# Nanobody replacements against an antibiotic biosynthesis monooxygenase

The target is an antibiotic biosynthesis monooxygenase from an Oscillospiraceae bacterium, or possibly one domain of it.

Target sequence: MSEVKNIHKKGDNIMTPYTIYVIYSCIPGKREAFLQAMADAGIAEKVRAEDGCIFYDYYIPLDNDNDILLLEKWESKEHQQKHCEQPHMALLRSMKPEYVADGRMGEFKLL

Starting nanobody, numbered sequentially rather than by an antibody scheme: QVQLQESGGGLVQPGGSLRLSCAASGTRFKLEDAGWYRQAPGKERELVASISFNGSTKYAESVEGRFTISRDNVKNTLYLQMNSLKPEDTAMYYCRDEWFGSWGQGTQVTVSS

Predicted structure:
Amino acid sequence: MSEVKNIHKKGDNIMTPYTIYVIYSCIPGKREAFLQAMADAGIAEKVRAEDGCIFYDYYIPLDNDNDILLLEKWESKEHQQKHCEQPHMALLRSMKPEYVADGRMGEFKLL
Amino acid sequence: QVQLQESGGGLVQPGGSLRLSCAASGTRFKLEDAGWYRQAPGKERELVASISFNGSTKYAESVEGRFTISRDNVKNTLYLQMNSLKPEDTAMYYCRDEWFGSWGQGTQVTVSS
Repeated sequence: MSEVKNIHKKGDNIMTPYTIYVIYSCIPGKREAFLQAMADAGIAEKVRAEDGCIFYDYYIPLDNDNDILLLEKWESKEHQQKHCEQPHMALLRSMKPEYVADGRMGEFKLL
Repeated sequence: QVQLQESGGGLVQPGGSLRLSCAASGTRFKLEDAGWYRQAPGKERELVASISFNGSTKYAESVEGRFTISRDNVKNTLYLQMNSLKPEDTAMYYCRDEWFGSWGQGTQVTVSS
């Protein structure tokens, strides 16, 4: 008789997915330019190539001309923390003052 | 953009303590992702401690166990409690808002033997 264990081996593969949202509130008239600047710098491509990135996707609200929703999912909090230390994230932060007036972020759980 | 003002630096003897504060203000004044950095004369600026929007913390190996980063979201203020200070902790200390990459002007910490 075998005991059914919770799925993951300790230490190698702790699969507690970590999902966050980011909302960029762009300076009026700057949203398209920000999207283009991020595309030109290859930000999303570089993030999606990072270890533990499950998805990193932008969404545009239908009735808001200034906001961008970003959804990110990582294999763990640790992967997302290492993501924040990458050079392309430093580049993104340096871009934000020209395009972004405000923003917020949070975590959420997919039940 | 956020404006950052550090305070709490000063001259202290080895083994002493200081508490640095960083107040955020302006049109956006949340310190959701933030950190403390330091720069000694002739050295590159280095991360000392950081705190993420979800409360996760990270410390430089040289300060772990002696320094504690914390945040008061109501006051929009970042803190660095510095205990067991050593001469090698002497540096200009800077607060950083990681959302925009903004820096404060710095506060000097001097640990003299």

Every structure and binding outcome described here was computed, and none was measured.

## The three binder loops

The first mutant combined D33N in CDR1 with F100L in CDR3 and came out behind the starting design in the prediction. It gave up a negative charge and an aromatic ring, but neither design had a reliable pose, so contacts could not explain the result.

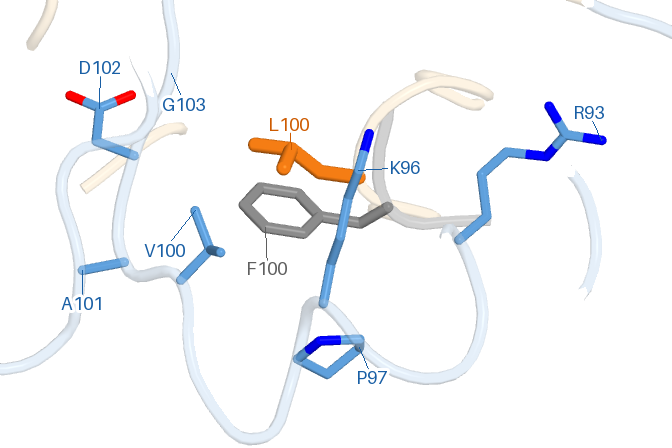
F100L near target Lys96, Val100 and Asp102, with the old side chain gray, the new one orange and target residues blue. Only one of the repeated predictions is pictured each time, with dashes for its possible hydrogen bonds; the text follows the consensus of the predictions, so the two can differ.

With T27I and E32Y, both in CDR1, the modelled interaction stayed about the same. The loop became more hydrophobic without the binder finding a dependable position, and the start remained the running best.

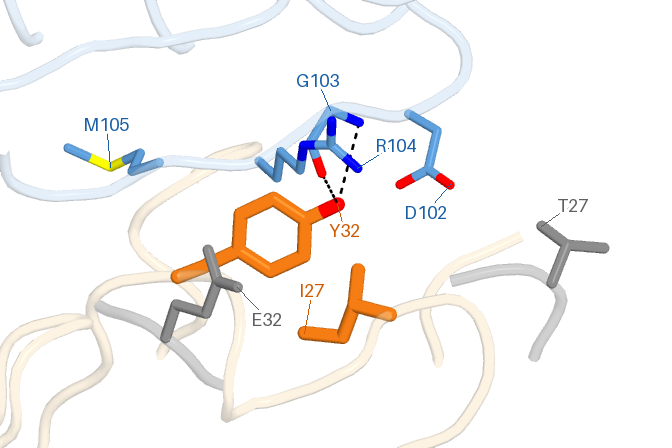
E32Y and T27I beside target Asp102, Gly103, Arg104 and Met105.

F53H in CDR2 and E98D in CDR3 weakened the modelled interaction. One ring became more polar and one acid shorter, but the pose was again too uncertain to suggest a cause.

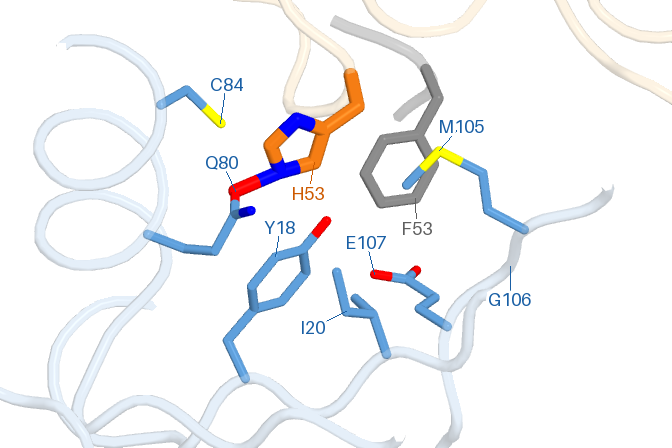
F53H with target Ile20, Met105, Gly106 and Glu107.

A mutant carrying F53D and K58Y in CDR2 and G101Q in CDR3 also fell behind in the prediction. It too lacked a trustworthy pose and was set aside.

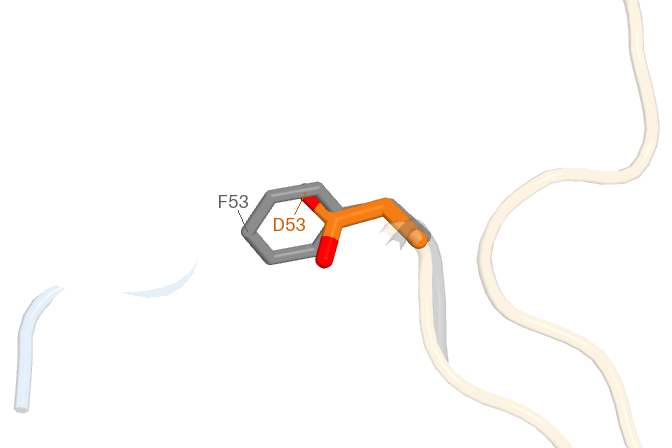
F53D, with the old binder laid onto the new pose and no target residue near enough to draw.

R28S and E32Y in CDR1, together with S52Y in CDR2, came out ahead in the prediction and became the running best. A defined pose now appeared. Binder Ser28 hydrogen-bonded to target Asp102, and binder Tyr32 lay against Arg104 and Met105 on the same target strand. Binder Tyr52 packed against the target's helical Gln81 and Cys84 and hydrogen-bonded to Glu85. Tyrosine offers both a flat face and a hydroxyl, which plausibly suited this mixed surface. E32Y had not helped alongside T27I, so it was probably insufficient by itself.

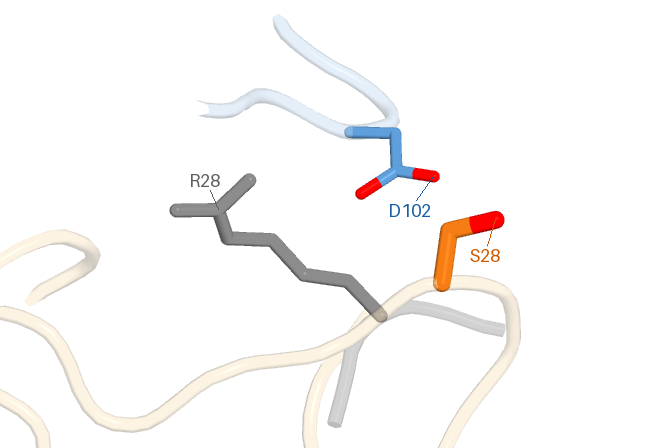
R28S beside target Asp102, with the old binder laid onto the new pose.

Pairing T27I with F100L made the modelled interaction far weaker, and the pose became unreliable again. Binder Thr27 had only grazed target Asp102, whereas binder Phe100 had rested on target Lys96, Val100 and Asp102. Losing the ring was the likelier cause, though neither replacement was isolated.

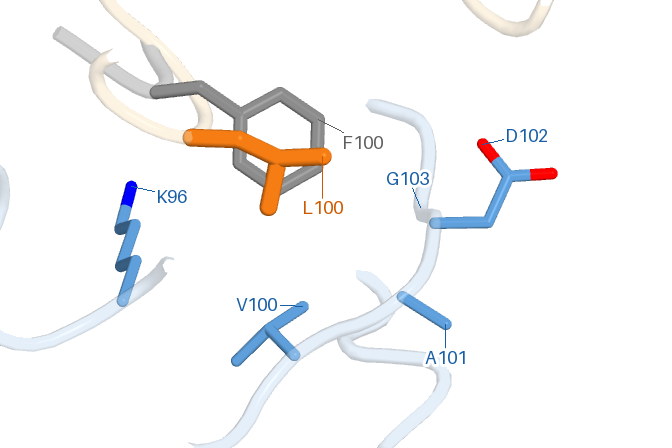
F100L among target Lys96, Val100, Ala101 and Asp102.

## CDR1, CDR2 and the target's helices and strands

T27I with the CDR2 replacement S56D strengthened the modelled interaction, and both were carried forward. Binder Ser56 had hydrogen-bonded to target Gln81, while Asp56 formed a salt bridge with target Lys77. Ile27 made no lasting contact, so the charge pair was the more plausible contributor. Binder Tyr32 also shifted from target Arg104 and Met105 to Asp102 and Gly103, and binder Tyr52 left target Cys84.

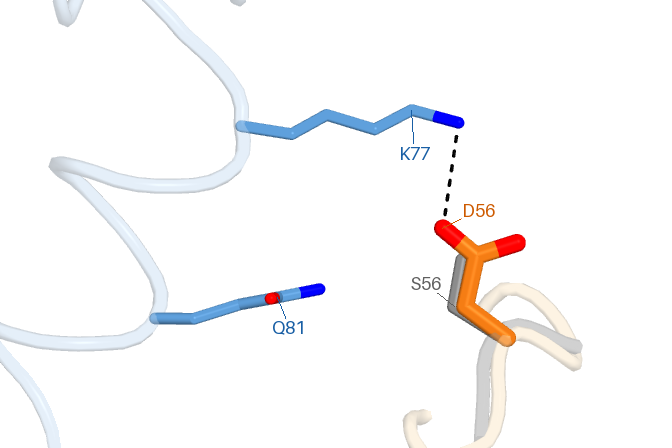
S56D with target Lys77 and Gln81, the old binder laid onto the new pose.

The adjacent CDR1 replacements L31V and Y32L came out ahead in the prediction and gave a new running best. Binder Val31 kept its predecessor's packing on target Arg104 and added a backbone-to-backbone hydrogen bond with Met105. Binder Leu32 gave up the tyrosine's hydrogen bonds to target Asp102 and Gly103 and packed on Arg104 and Met105. The smaller side chains may have let the loop settle against the strand, outweighing some packing lost by binder Asn54 and Trp99.

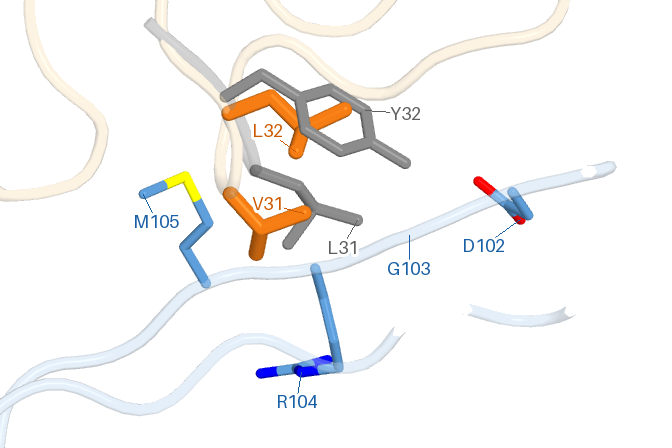
Y32L and L31V along target Asp102 to Met105.

D56F, with F100A and G101S in CDR3, left the mutant far behind in the prediction and without a credible pose. It removed both the acid paired with target Lys77 and the ring covering target Lys96, Pro97 and Val100. Either loss could have mattered, whereas binder Gly101 had merely brushed target Arg93.

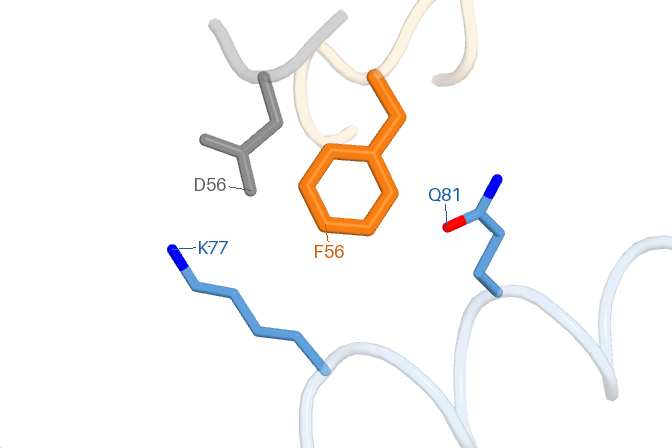
D56F beside target Lys77 and Gln81.

The modelled interaction weakened with F29S and D33N in CDR1 plus N54D in CDR2. Binder position 54 traded hydrogen bonds to target Tyr18 and Glu107 for a salt bridge with Lys77, while position 33 stayed marginal. Binder Val31 lost its packing and backbone bond, and binder Phe53 left target Ile20. Phe29 had made no steady contact, so it may have been supporting the shape of its own loop.

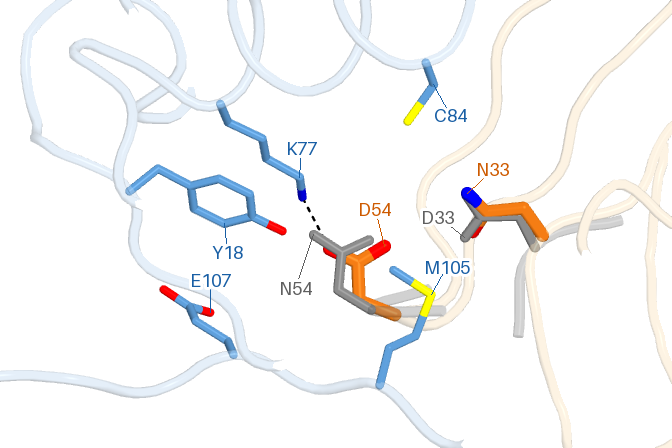
N54D and D33N with target Tyr18, Lys77, Cys84, Met105 and Glu107.

When D33N and N54D were joined by W99F in CDR3, the mutant came out ahead in the prediction and became the running best. Binder Asp54 again paired with target Lys77, despite lying near the like-charged Glu107, and binder Asp56 gained a hydrogen bond to target Gln81. Asn33 still only skimmed target Cys84 and Met105. Binder Phe99 lost the tryptophan's reach to target Val22 but kept its packing on Tyr24, Lys96, Val100, Asp102 and Gly103 and its backbone hydrogen bond to Lys96. The contrast with the previous mutant could reflect keeping Phe29, introducing Phe99, or both.

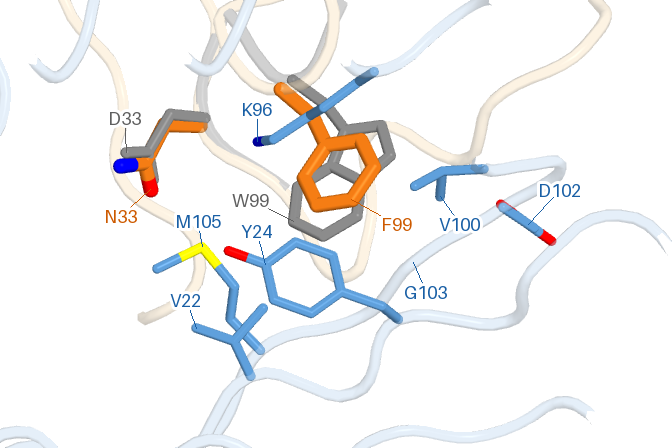
W99F and D33N with target Val22, Tyr24, Lys96, Val100 and Met105.

## The binder loops and the target surface from Arg93 to Glu107

F29S, L32Y and F100L together came out behind in the prediction. Binder Ser29 hydrogen-bonded to the backbone of target Gly103, and Tyr32 packed much as leucine had, but binder Val31 lost its hold on the strand. Binder Leu100 met only target Asp102, leaving Lys96, Pro97 and Val100. The new polar contacts apparently did not make up for these losses.

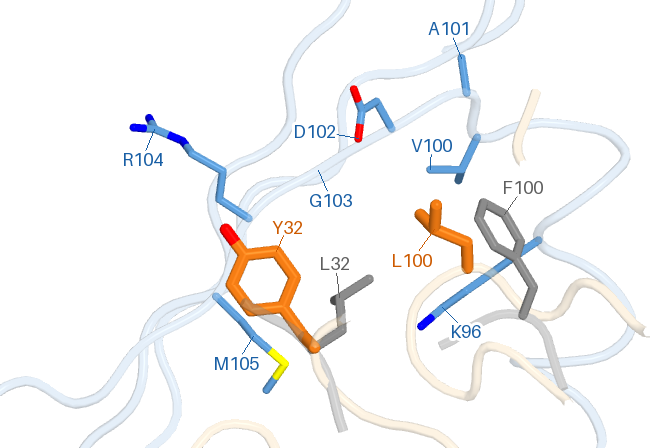
F100L and L32Y with target Lys96, Val100, Asp102, Arg104 and Met105.

A much weaker modelled interaction followed from K30R, L32Y and F100L. Binder position 30 stayed out of steady contact. Tyr32 turned toward target Asp102 and Gly103, and Val31 lost its backbone bond. Leu100 missed target Pro97, while binder Phe99 slipped off target Lys96 and Val100. Both loops seemed less well seated, despite a new salt bridge from binder Glu98 to target Arg93.

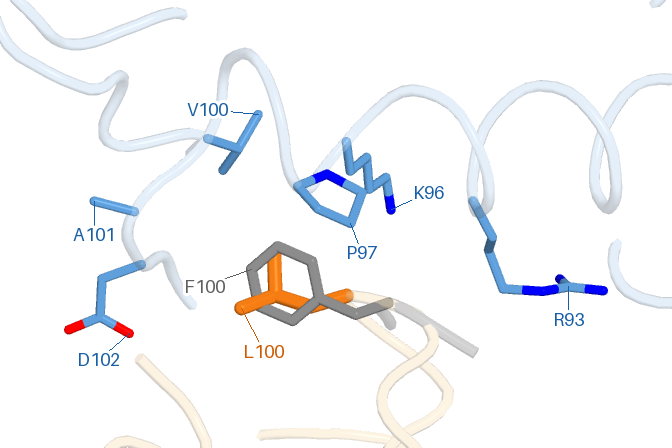
F100L near target Arg93, Lys96, Pro97 and Val100.

L32A, N33S and E98D put the mutant far behind in the prediction. Binder Ala32, presumably too short, no longer reached target Arg104 and Met105, and Ser33 made no lasting contact. Binder Phe53 also came away from target Ile20 and Glu107. A backbone hydrogen bond between binder Asp98 and target Arg93 appeared to be poor compensation for the packing.

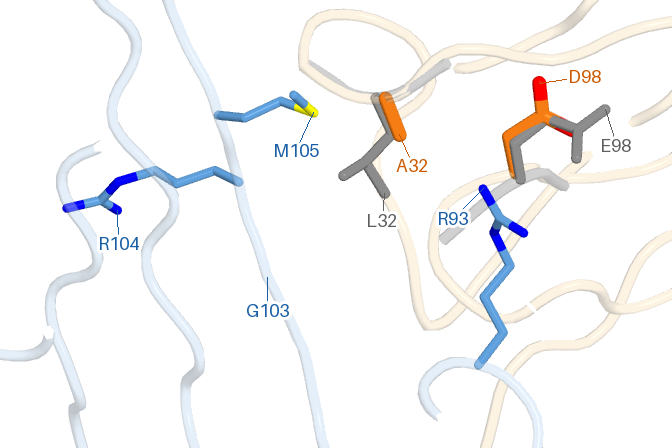
L32A and E98D with target Arg93, Gly103, Arg104 and Met105.

With just F29S and F100L, the modelled interaction was again far weaker. Binder Ser28 and Ser29 made hydrogen bonds around target Asp102 and Gly103, but Val31 lost its contacts and Leu100 slid off target Lys96 and Pro97. Binder Tyr52 also left target Gln81. Extra bonding at Asp102 may have come at the price of a displaced CDR1.

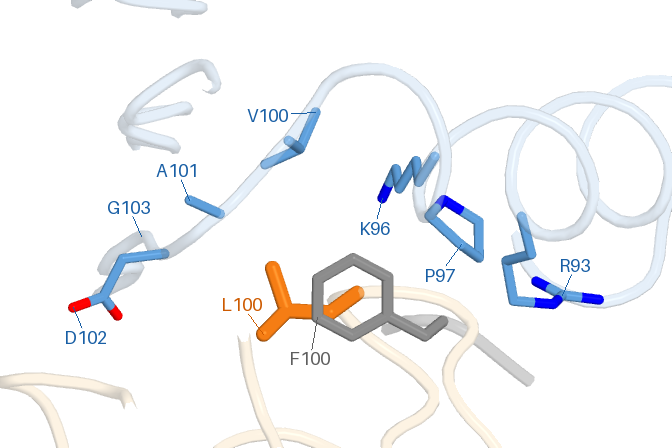
F100L with target Lys96, Pro97, Val100, Ala101 and Asp102.

F29S and L32Y came out behind in the prediction. Binder Tyr32 only grazed target Met105, and Val31 let go of the strand, as it had in every mutant containing F29S. That pattern supported a shaping role for Phe29. Adding F100L to this pair had earlier given a broadly similar setback, so any cost of Leu100 seemed to depend on its companions.

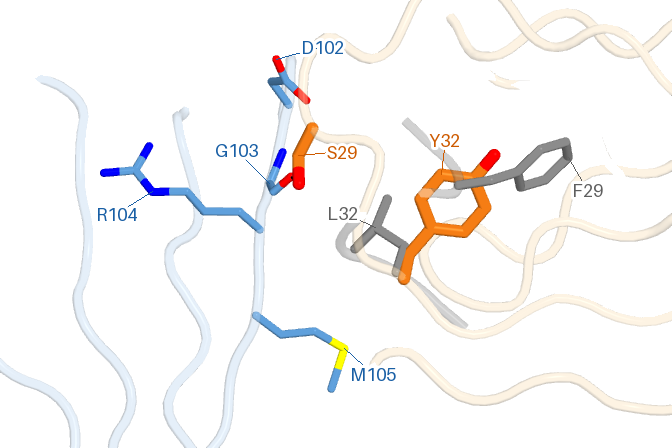
L32Y and F29S along target Asp102 to Met105.

Combining L32Y with F100L greatly weakened the modelled interaction. Binder Tyr32 held no steady contact, and Leu100 retained only target Val100. Binder Phe99 shifted toward target Val22 and Met105, abandoning its packing on Lys96, Val100 and Asp102. The ring at binder position 100 may therefore have helped to position its neighbor.

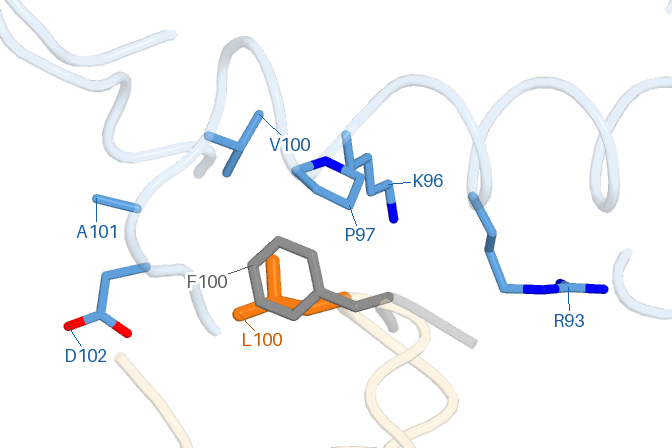
F100L beside target Arg93, Lys96, Pro97 and Val100.

I27N, Y52R and D56Q came out far behind in the prediction, with no dependable pose. Ile27 had made no steady contact, but binder Tyr52 had packed on target Gln81, and Asp56 had bonded to target Lys77 and Gln81. Neutralizing the acid while adding an arginine probably suited the positive Lys77 poorly.

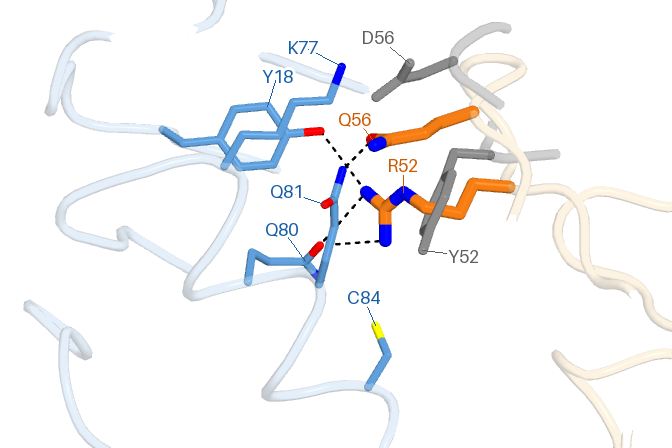
Y52R and D56Q with target Tyr18, Lys77, Gln80, Gln81 and Cys84.

## What the predictions favor

The best design overall was the mutant that added D33N, N54D and W99F, retaining T27I, R28S, L31V, Y32L, S52Y and S56D from earlier. It came out far ahead of the start in the prediction and had a confidently modelled interface.

Final sequence: QVQLQESGGGLVQPGGSLRLSCAASGISFKVLNAGWYRQAPGKERELVASIYFDGDTKYAESVEGRFTISRDNVKNTLYLQMNSLKPEDTAMYYCRDEFFGSWGQGTQVTVSS

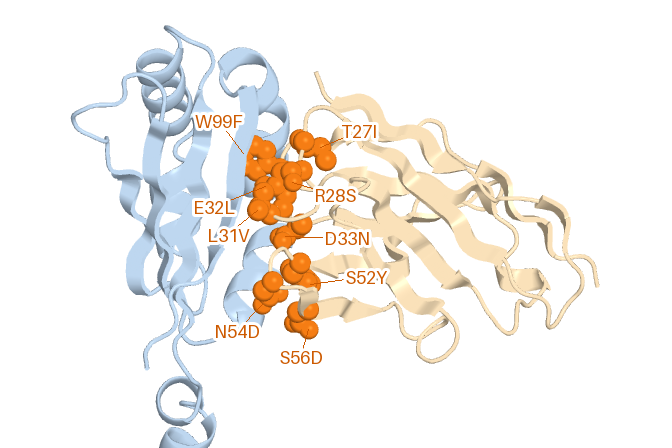
The final complex, with the target pale blue, the binder pale orange and side chains that differ from the start as orange spheres.

Along the target strand at Arg104 and Met105, the predictions favor medium aliphatic side chains, binder Val31 and Leu32, with a backbone hydrogen bond from position 31 and Phe29 kept nearby. In CDR2 they favor the acids Asp54 and Asp56 facing target Lys77, Tyr52 against Gln81, and Phe53 over Ile20 and Met105 to Glu107. In CDR3 they favor aromatic rings: Phe99 against target Tyr24, Lys96 and the stretch from Val100 to Gly103, and Phe100 over Lys96, Pro97 and Val100. Like charges remained close at binder Asp54 with target Glu107 and at binder Arg96 with target Arg93, and the value of relieving them was not tested.

Since replacements were always made in groups, individual roles are inferences. With that caution, the predictions argue against serine at binder position 29, alanine or a return to tyrosine at 32, smaller side chains at 100, and loss of the acid at 56. They also disfavor trading the Val31 contacts for extra hydrogen bonds around target Asp102.